# Designing a minibinder for a MaoC-like protein

The target is a MaoC-like domain-containing protein from Microvirga, or possibly one domain of it.

Target sequence: MAEPLRVRQASDLGQFLHQPLGPTAWRRVGQDAITAFAALTTDPQWIHVDLARAADELSGGRTIVPGHLLLALLPSLVRETYVVTEARSSWLAALRNVRFRQAIGCDAPFRLCGRLLAVRQRGLTTFVEMQCELVLADRTVAMEVHRVDAFRS

Starting minibinder, 81 residues: SIFEELYKKLPEETRKLIMELFDEALKKHPKLSEEKANLVLSILIRAGAEIAKNEGVKLVGVKVDDNDDDSISVDNFFEES

In silico complex, binder last:
Amino acid sequence: MAEPLRVRQASDLGQFLHQPLGPTAWRRVGQDAITAFAALTTDPQWIHVDLARAADELSGGRTIVPGHLLLALLPSLVRETYVVTEARSSWLAALRNVRFRQAIGCDAPFRLCGRLLAVRQRGLTTFVEMQCELVLADRTVAMEVHRVDAFRS
Amino acid sequence: SIFEELYKKLPEETRKLIMELFDEALKKHPKLSEEKANLVLSILIRAGAEIAKNEGVKLVGVKVDDNDDDSISVDNFFEES
Repeated sequence: MAEPLRVRQASDLGQFLHQPLGPTAWRRVGQDAITAFAALTTDPQWIHVDLARAADELSGGRTIVPGHLLLALLPSLVRETYVVTEARSSWLAALRNVRFRQAIGCDAPFRLCGRLLAVRQRGLTTFVEMQCELVLADRTVAMEVHRVDAFRS
Repeated sequence: SIFEELYKKLPEETRKLIMELFDEALKKHPKLSEEKANLVLSILIRAGAEIAKNEGVKLVGVKVDDNDDDSISVDNFFEES
């Protein structure tokens, strides 16, 4: 696992535009996490929580990680690619062009591959745009999104 | 339905703001599928939760782009104080 890119200020990321970030360490989502997430969101579709039916009816024999759970994991994966060490706060400004291309099965390994697209200053806030892909072990892109984070120092 | 439990744990003023912005987005995009509407709401809930931790910034608007290729884009607008 490569160390994350570290910069003091978000504006310093401008010198790294279009360079690869990550890949992160491999991540897996187990059935306990999937079931807890489905229960919390009150959306317990059988494809996420019914192991026996998934084994019989789904082509991979695995339950499927909910797409919303993958989006919820994204902040921690992004922090494995870069860190702004002197930011006092940050928040999600946008998720653009969210696409789920292929299901990620329970316990199937995936990792984040990223690339910085732009760094924009607006007032006291710096916006960092990153293309994010969740990639499976066979190199299939399962999810992609253009993520925008805001940082204030 | 999605994130309903997480939504209920947010401060009341944050919950009201999220629903006002969500309702505005639905009015502007009446043909939005239920699946895409749930994505918009989940993105607003996460933004609201993060902004509740960050004094001096508040969520004031949302823009949604619904694309024909099954992709969706959500841009949050913020006001600094």

The target's site combines helical residues, including F37, L40, H68, L71 and A72, with a mostly β-strand stretch from S89 to F100 and the strand residues T125 and R152.

Every structure and change in binding here is computed, not measured. Each candidate mutates the baseline, the best design so far. The first baseline is the starting binder, which has no reliable placement on the target.

## 1. S73->Q

Suppose S73->Q is introduced into the binder's second strand. What happens to binding?

Prediction: It probably weakens, so the baseline stays. Glutamine is a longer polar side chain than serine, but neither version docks convincingly, leaving no contacts to explain the decline.

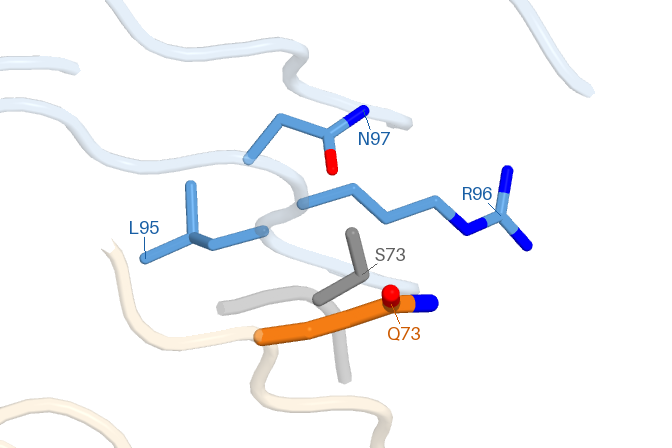
S73->Q, with the old side chain gray, the new one orange, and target residues L95, R96 and N97 blue. Each close-up shows one of several predicted models, with close polar atoms joined by dashes; some don't hold up in repeat predictions, and the text doesn't count them.

## 2. F3->W

For binding, is F3->W in the binder's first helix an upgrade or a downgrade?

Prediction: Neither; it is likely a sideways move, and F3 stays. With the larger aromatic ring, the binder still lacks a dependable pose.

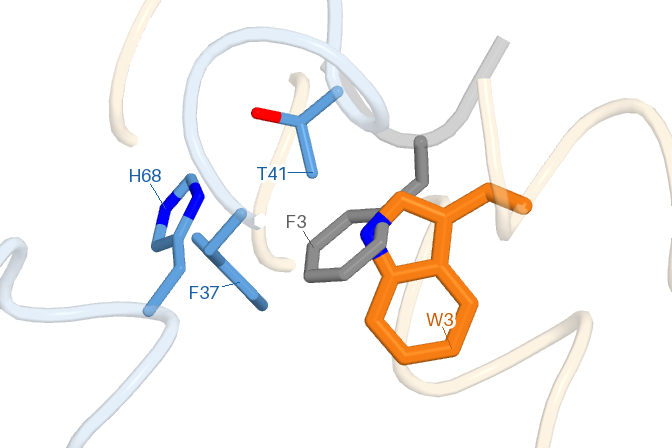
F3->W beside target residues F37, T41 and H68.

## 3. F77->D

Which better describes F77->D, in the second strand: a stronger binder than the baseline, or a weaker one?

Prediction: A stronger binder is expected, and it becomes the baseline. The binder now has a credible pose, although its D77 makes no consistent contact with the target. Trading a hydrophobic ring for a charge may help the strand settle into one orientation, but that is an inference.

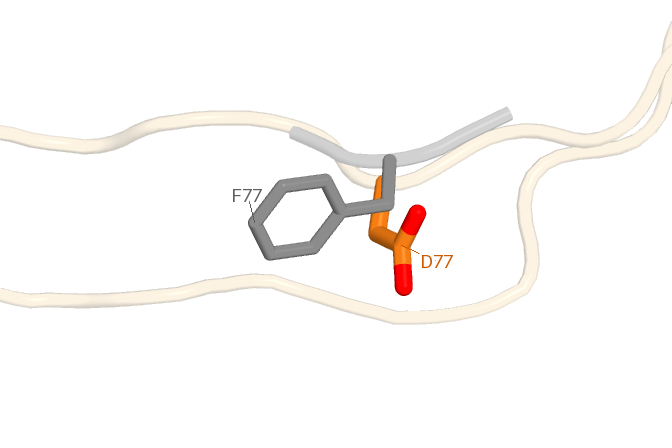
F77->D, with no target residue close enough to draw.

## 4. F78->Y

If the binder's second strand takes F78->Y, what happens to binding?

Prediction: It probably weakens sharply, and the candidate is dropped. The binder's F78 rests against target W91 and F127, whereas the tyrosine version cannot be placed reliably. The added hydroxyl may be hard to accommodate in this particular baseline, though the contacts do not show why.

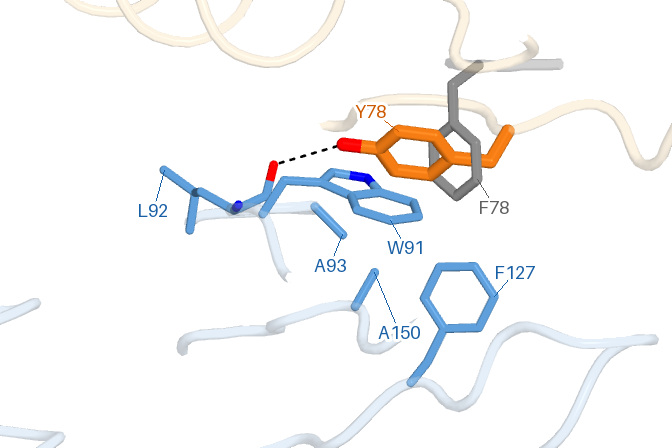
F78->Y among target residues W91, L92, A93, F127 and A150.

## 5. N38->S

Is N38->S, in the binder's third helix, an upgrade or a downgrade?

Prediction: A large downgrade in modelled binding, leaving the baseline unchanged. The binder's N38 only grazes target H68, yet with the shorter serine the whole pose becomes uncertain. So light a contact does not explain the loss.

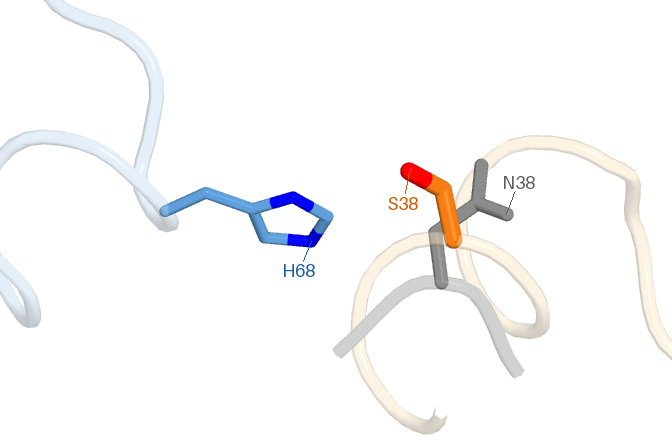
N38->S laid onto the earlier design's pose, near target H68.

## 6. S1->V, F3->V, E50->M and E55->D

Together, do S1->V, F3->V, E50->M and E55->D make a stronger binder or a weaker one?

Prediction: A much weaker one is expected, and none is kept. In the baseline, the N-terminal S1 and F3 lie against target L40 and F37, respectively. The third helix's E50 leans on target W91 and L92 and hydrogen-bonds to the L92 backbone, while the binder's loop residue E55 brushes target R152.

The candidate has no trustworthy pose. Losing the aromatic ring or the glutamate's hydrogen bond could matter, but no single mutation can be blamed.

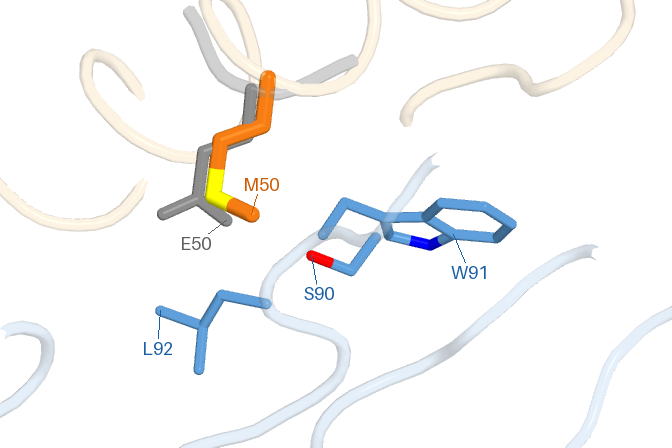
E50->M laid onto the earlier design's pose, near target S90, W91 and L92.

## 7. A25->V

Suppose A25->V enters the binder's second helix. How does binding respond?

Prediction: It likely falls steeply, so alanine stays. The binder's A25 has no lasting contact with the target, yet the valine version loses its defined placement. A bulkier, β-branched side chain may disturb the binder's own helix or its packing.

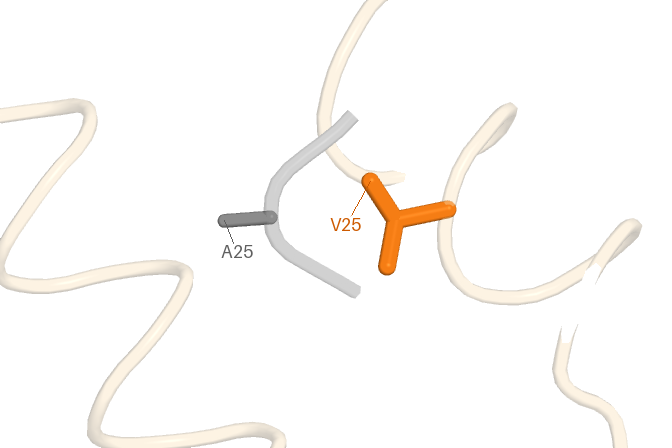
A25->V laid onto the earlier design's pose, with no target residue near enough to show.

## 8. N38->L, I43->L, E50->K and E80->L

Is the combination of N38->L, I43->L, E50->K and E80->L an upgrade or a downgrade?

Prediction: A large downgrade in computed binding; the baseline holds. Beforehand, the third helix's N38 skims target H68, its I43 meets target L95, and its E50 engages target W91 and L92. The second strand's E80 hydrogen-bonds to target T125.

Afterward, no convincing pose remains. The charge reversal at binder position 50 and the loss of a polar group at 80 are plausible causes, but neither is isolated.

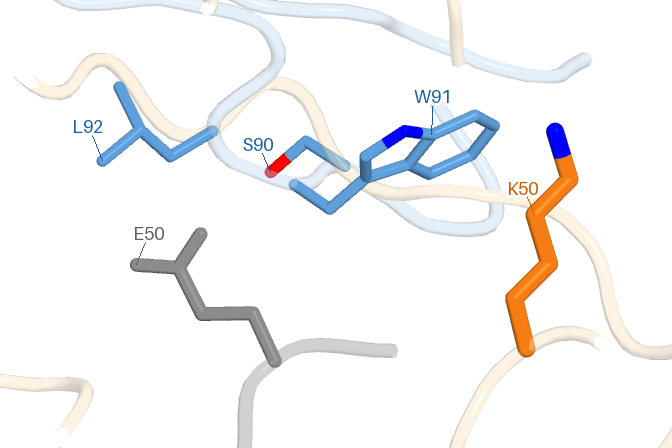
E50->K laid onto the earlier design's pose, beside target S90, W91 and L92.

## 9. I2->V, S73->R, V74->I and N76->L

With I2->V, S73->R, V74->I and N76->L, is the binder stronger or weaker than the baseline?

Prediction: Probably far weaker, and the set is discarded. The baseline's I2, in the first helix, lightly touches target L40. Along the binder's second strand, S73 lies against target R96 and hydrogen-bonds to the target's N97 backbone, while V74 and N76 pair backbone to backbone with target L95 and A93.

The candidate cannot be docked with confidence. An arginine beside target R96 might be repelled, although the other mutations could also contribute.

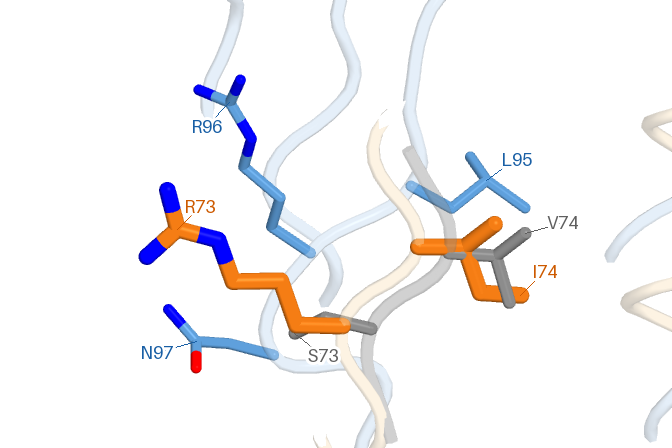
S73->R and V74->I alongside target L95, R96 and N97.

## 10. N38->S, L41->F, R46->L and F78->Y

Suppose N38->S, L41->F, R46->L and F78->Y arrive together. What happens to binding?

Prediction: It likely improves, and all four enter the baseline. In the binder's third helix, R46 only skims target A72, P75 and L92, whereas L46 nestles against target L71, a reasonable match for this nonpolar patch. Binder position 38 still grazes target H68, position 41 still has no regular target contact, and position 78 stays against target W91 and F127. The binder's S42 gains a hydrogen bond to target H68.

N38->S and F78->Y each badly hurt predicted binding alone, so their effects evidently depend on the surrounding sequence. The gain belongs to the combination.

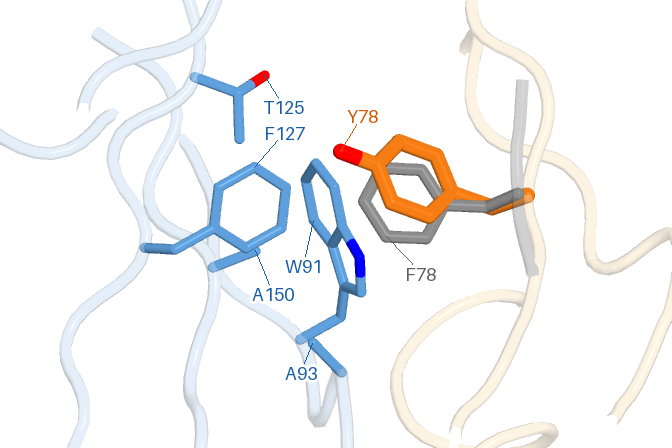
F78->Y among target residues W91, A93, T125, F127 and A150.

## 11. N76->L

On its own, is N76->L in the second strand an upgrade or a downgrade?

Prediction: An upgrade in modelled binding, and it is carried forward. Leucine gives up asparagine's side-chain hydrogen bonds to the backbone of target L92 and A93. It keeps the backbone pairing with A93 and now packs against both residues, suggesting that nonpolar contact is worth more here. Elsewhere, binder I2 meets target F37, and binder D69 gains a backbone hydrogen bond with target R99.

This mutation also appears in candidate 9, so a losing set can contain a change that helps in another setting.

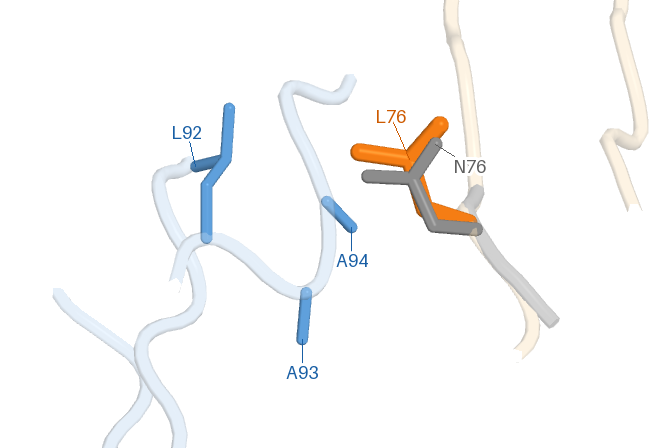
N76->L next to target L92, A93 and A94.

## 12. D75->E

Does D75->E, in the second strand, give a stronger binder or a weaker one?

Prediction: Neither; it is expected to bind about equally, and D75 stays. Both acids form a salt bridge with target R96, which may matter more than their length. The contact with target A94 disappears, as does binder E80's with target W91, while binder I43 gains one with target L71.

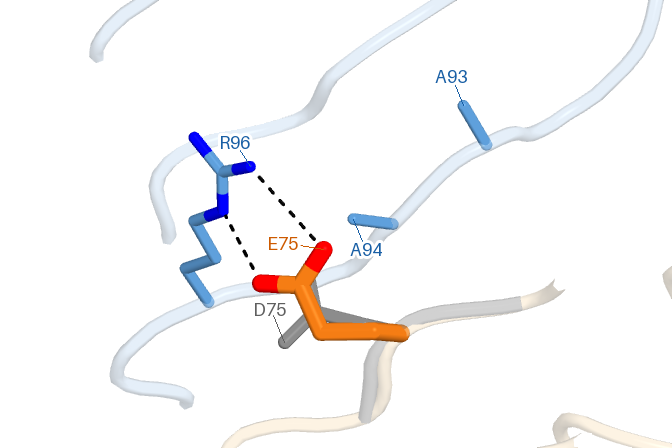
D75->E near target A93, A94 and R96.

## 13. N54->Q

Suppose N54->Q is made in the loop after the binder's third helix. What happens to binding?

Prediction: It likely improves, giving a new baseline. Glutamine preserves the hydrogen bond to the backbone of target S90, and adds both packing and a hydrogen bond with target S89. Its extra methylene plausibly supplies the reach. Binder G56 also gains a backbone hydrogen bond to target R152.

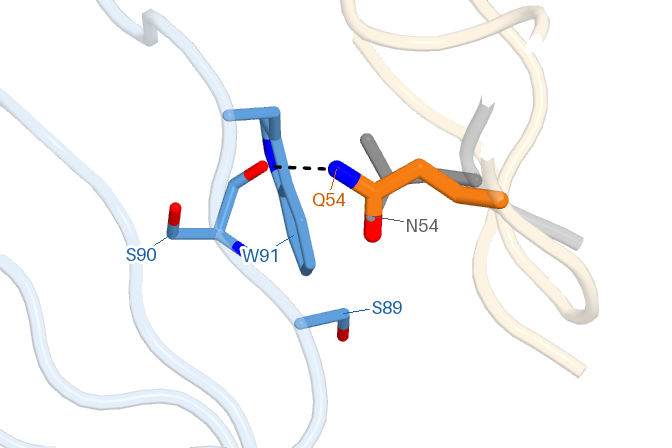
N54->Q beside target S89, S90 and W91.

## 14. G48->A

For binding, is G48->A in the third helix an upgrade or a downgrade?

Prediction: Probably a sideways move, so glycine remains. Alanine generally suits helices better, but neither residue makes sustained contact with the target, which fits the lack of effect.

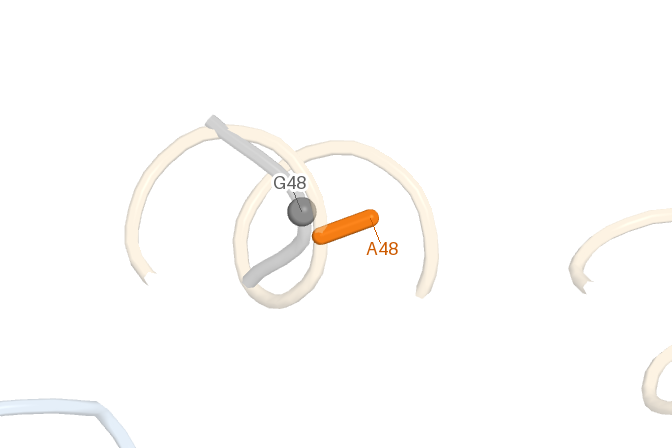
G48->A, with no target residue within drawing range.

## 15. D23->E

Which describes D23->E, in the second helix: a stronger binder or a weaker one?

Prediction: Neither; computed binding is about level, and the baseline stands. The mutation keeps the negative charge at a position where neither side chain steadily engages the target.

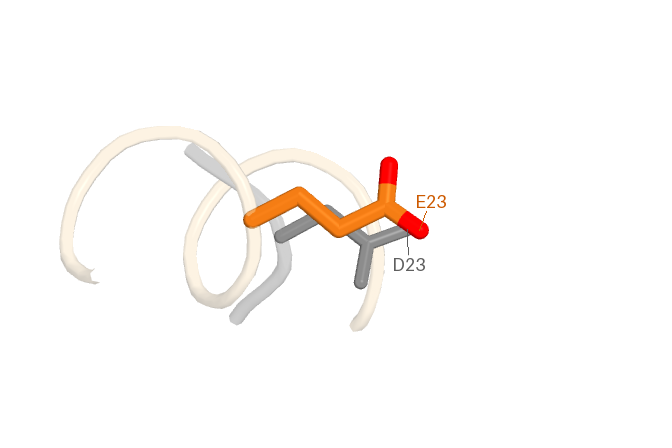
D23->E, with no target residue close enough to appear.

## 16. Y78->R

If Y78->R is introduced into the second strand, what becomes of binding?

Prediction: It probably weakens greatly, so tyrosine stays. Arginine retains the contact with target W91 and the hydrogen bond to the target's L92 backbone, but no longer packs against L92. Binder I51 and V57 also lose target W91, and binder G56 loses its bond to target R152, although binder D75 picks up target A94. An aromatic ring may organize the cluster around W91 in a way that a flexible, charged chain cannot.

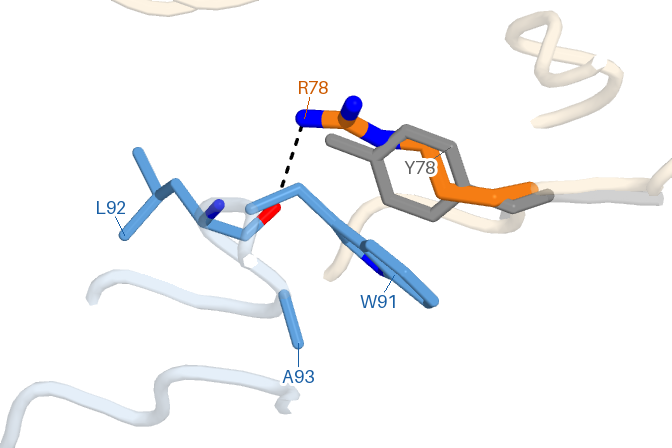
Y78->R next to target W91, L92 and A93.

## 17. L46->Q

Is L46->Q, in the third helix, an upgrade or a downgrade?

Prediction: Neither; modelled binding is much the same, and leucine is retained. Its packing against target L71 and A72 gives way to glutamine's glancing contacts with those residues and P75. Binder F3 trades target H68 for L40, binder S42 loses its hydrogen bond to target H68, and binder L76 loses its packing on target A93. The contacts do not explain why these losses cost so little.

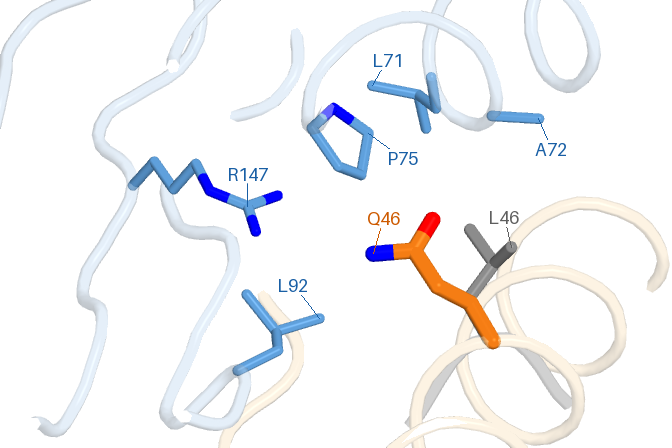
L46->Q among target L71, A72, P75, L92 and R147.

## The resulting design

The best design is candidate 13, which carries N38->S, L41->F, R46->L, N54->Q, N76->L, F77->D and F78->Y. It is predicted to bind far better than the start, with a confidently modelled interface.

Final sequence: SIFEELYKKLPEETRKLIMELFDEALKKHPKLSEEKASLVFSILILAGAEIAKQEGVKLVGVKVDDNDDDSISVDLDYEES

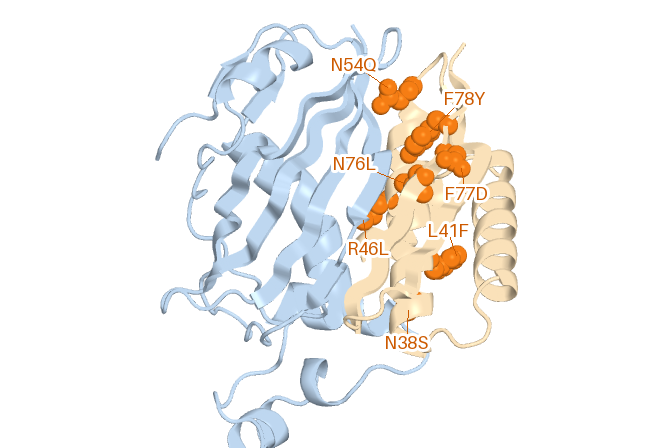
The whole final complex, with the target pale blue, the binder pale orange, and side chains that differ from the start as orange spheres.

## What does this target want from a binder?

The predictions favor a binder strand that pairs with the target's backbone: I72 with target N97 and V98, V74 with L95, and L76 with A93. Along it, they prefer leucine to asparagine at 76 and accept either acid at 75, opposite target R96. Binder D69 and E80 add salt bridges to target R99 and R152.

They also favor enclosing target W91 with binder E50, I51, V57, E80 and an aromatic residue at 78, while glutamine at 54 reaches target S89 and S90. On the helical side, binder F3, L39, I43 and L46 cover target F37, H68, L71 and A72, and binder S42 hydrogen-bonds to H68. Position 46 tolerates glutamine too. At binder position 77, aspartate is favored over phenylalanine despite making no steady target contact.

The predictions argue against arginine at binder position 78 and valine at 25. Replacing S73 or E50 also looks risky, though E50 changes only alongside other mutations. Serine at 38 and tyrosine at 78 call for care, since each is harmful alone and is adopted only in combination with the other, L41->F and R46->L.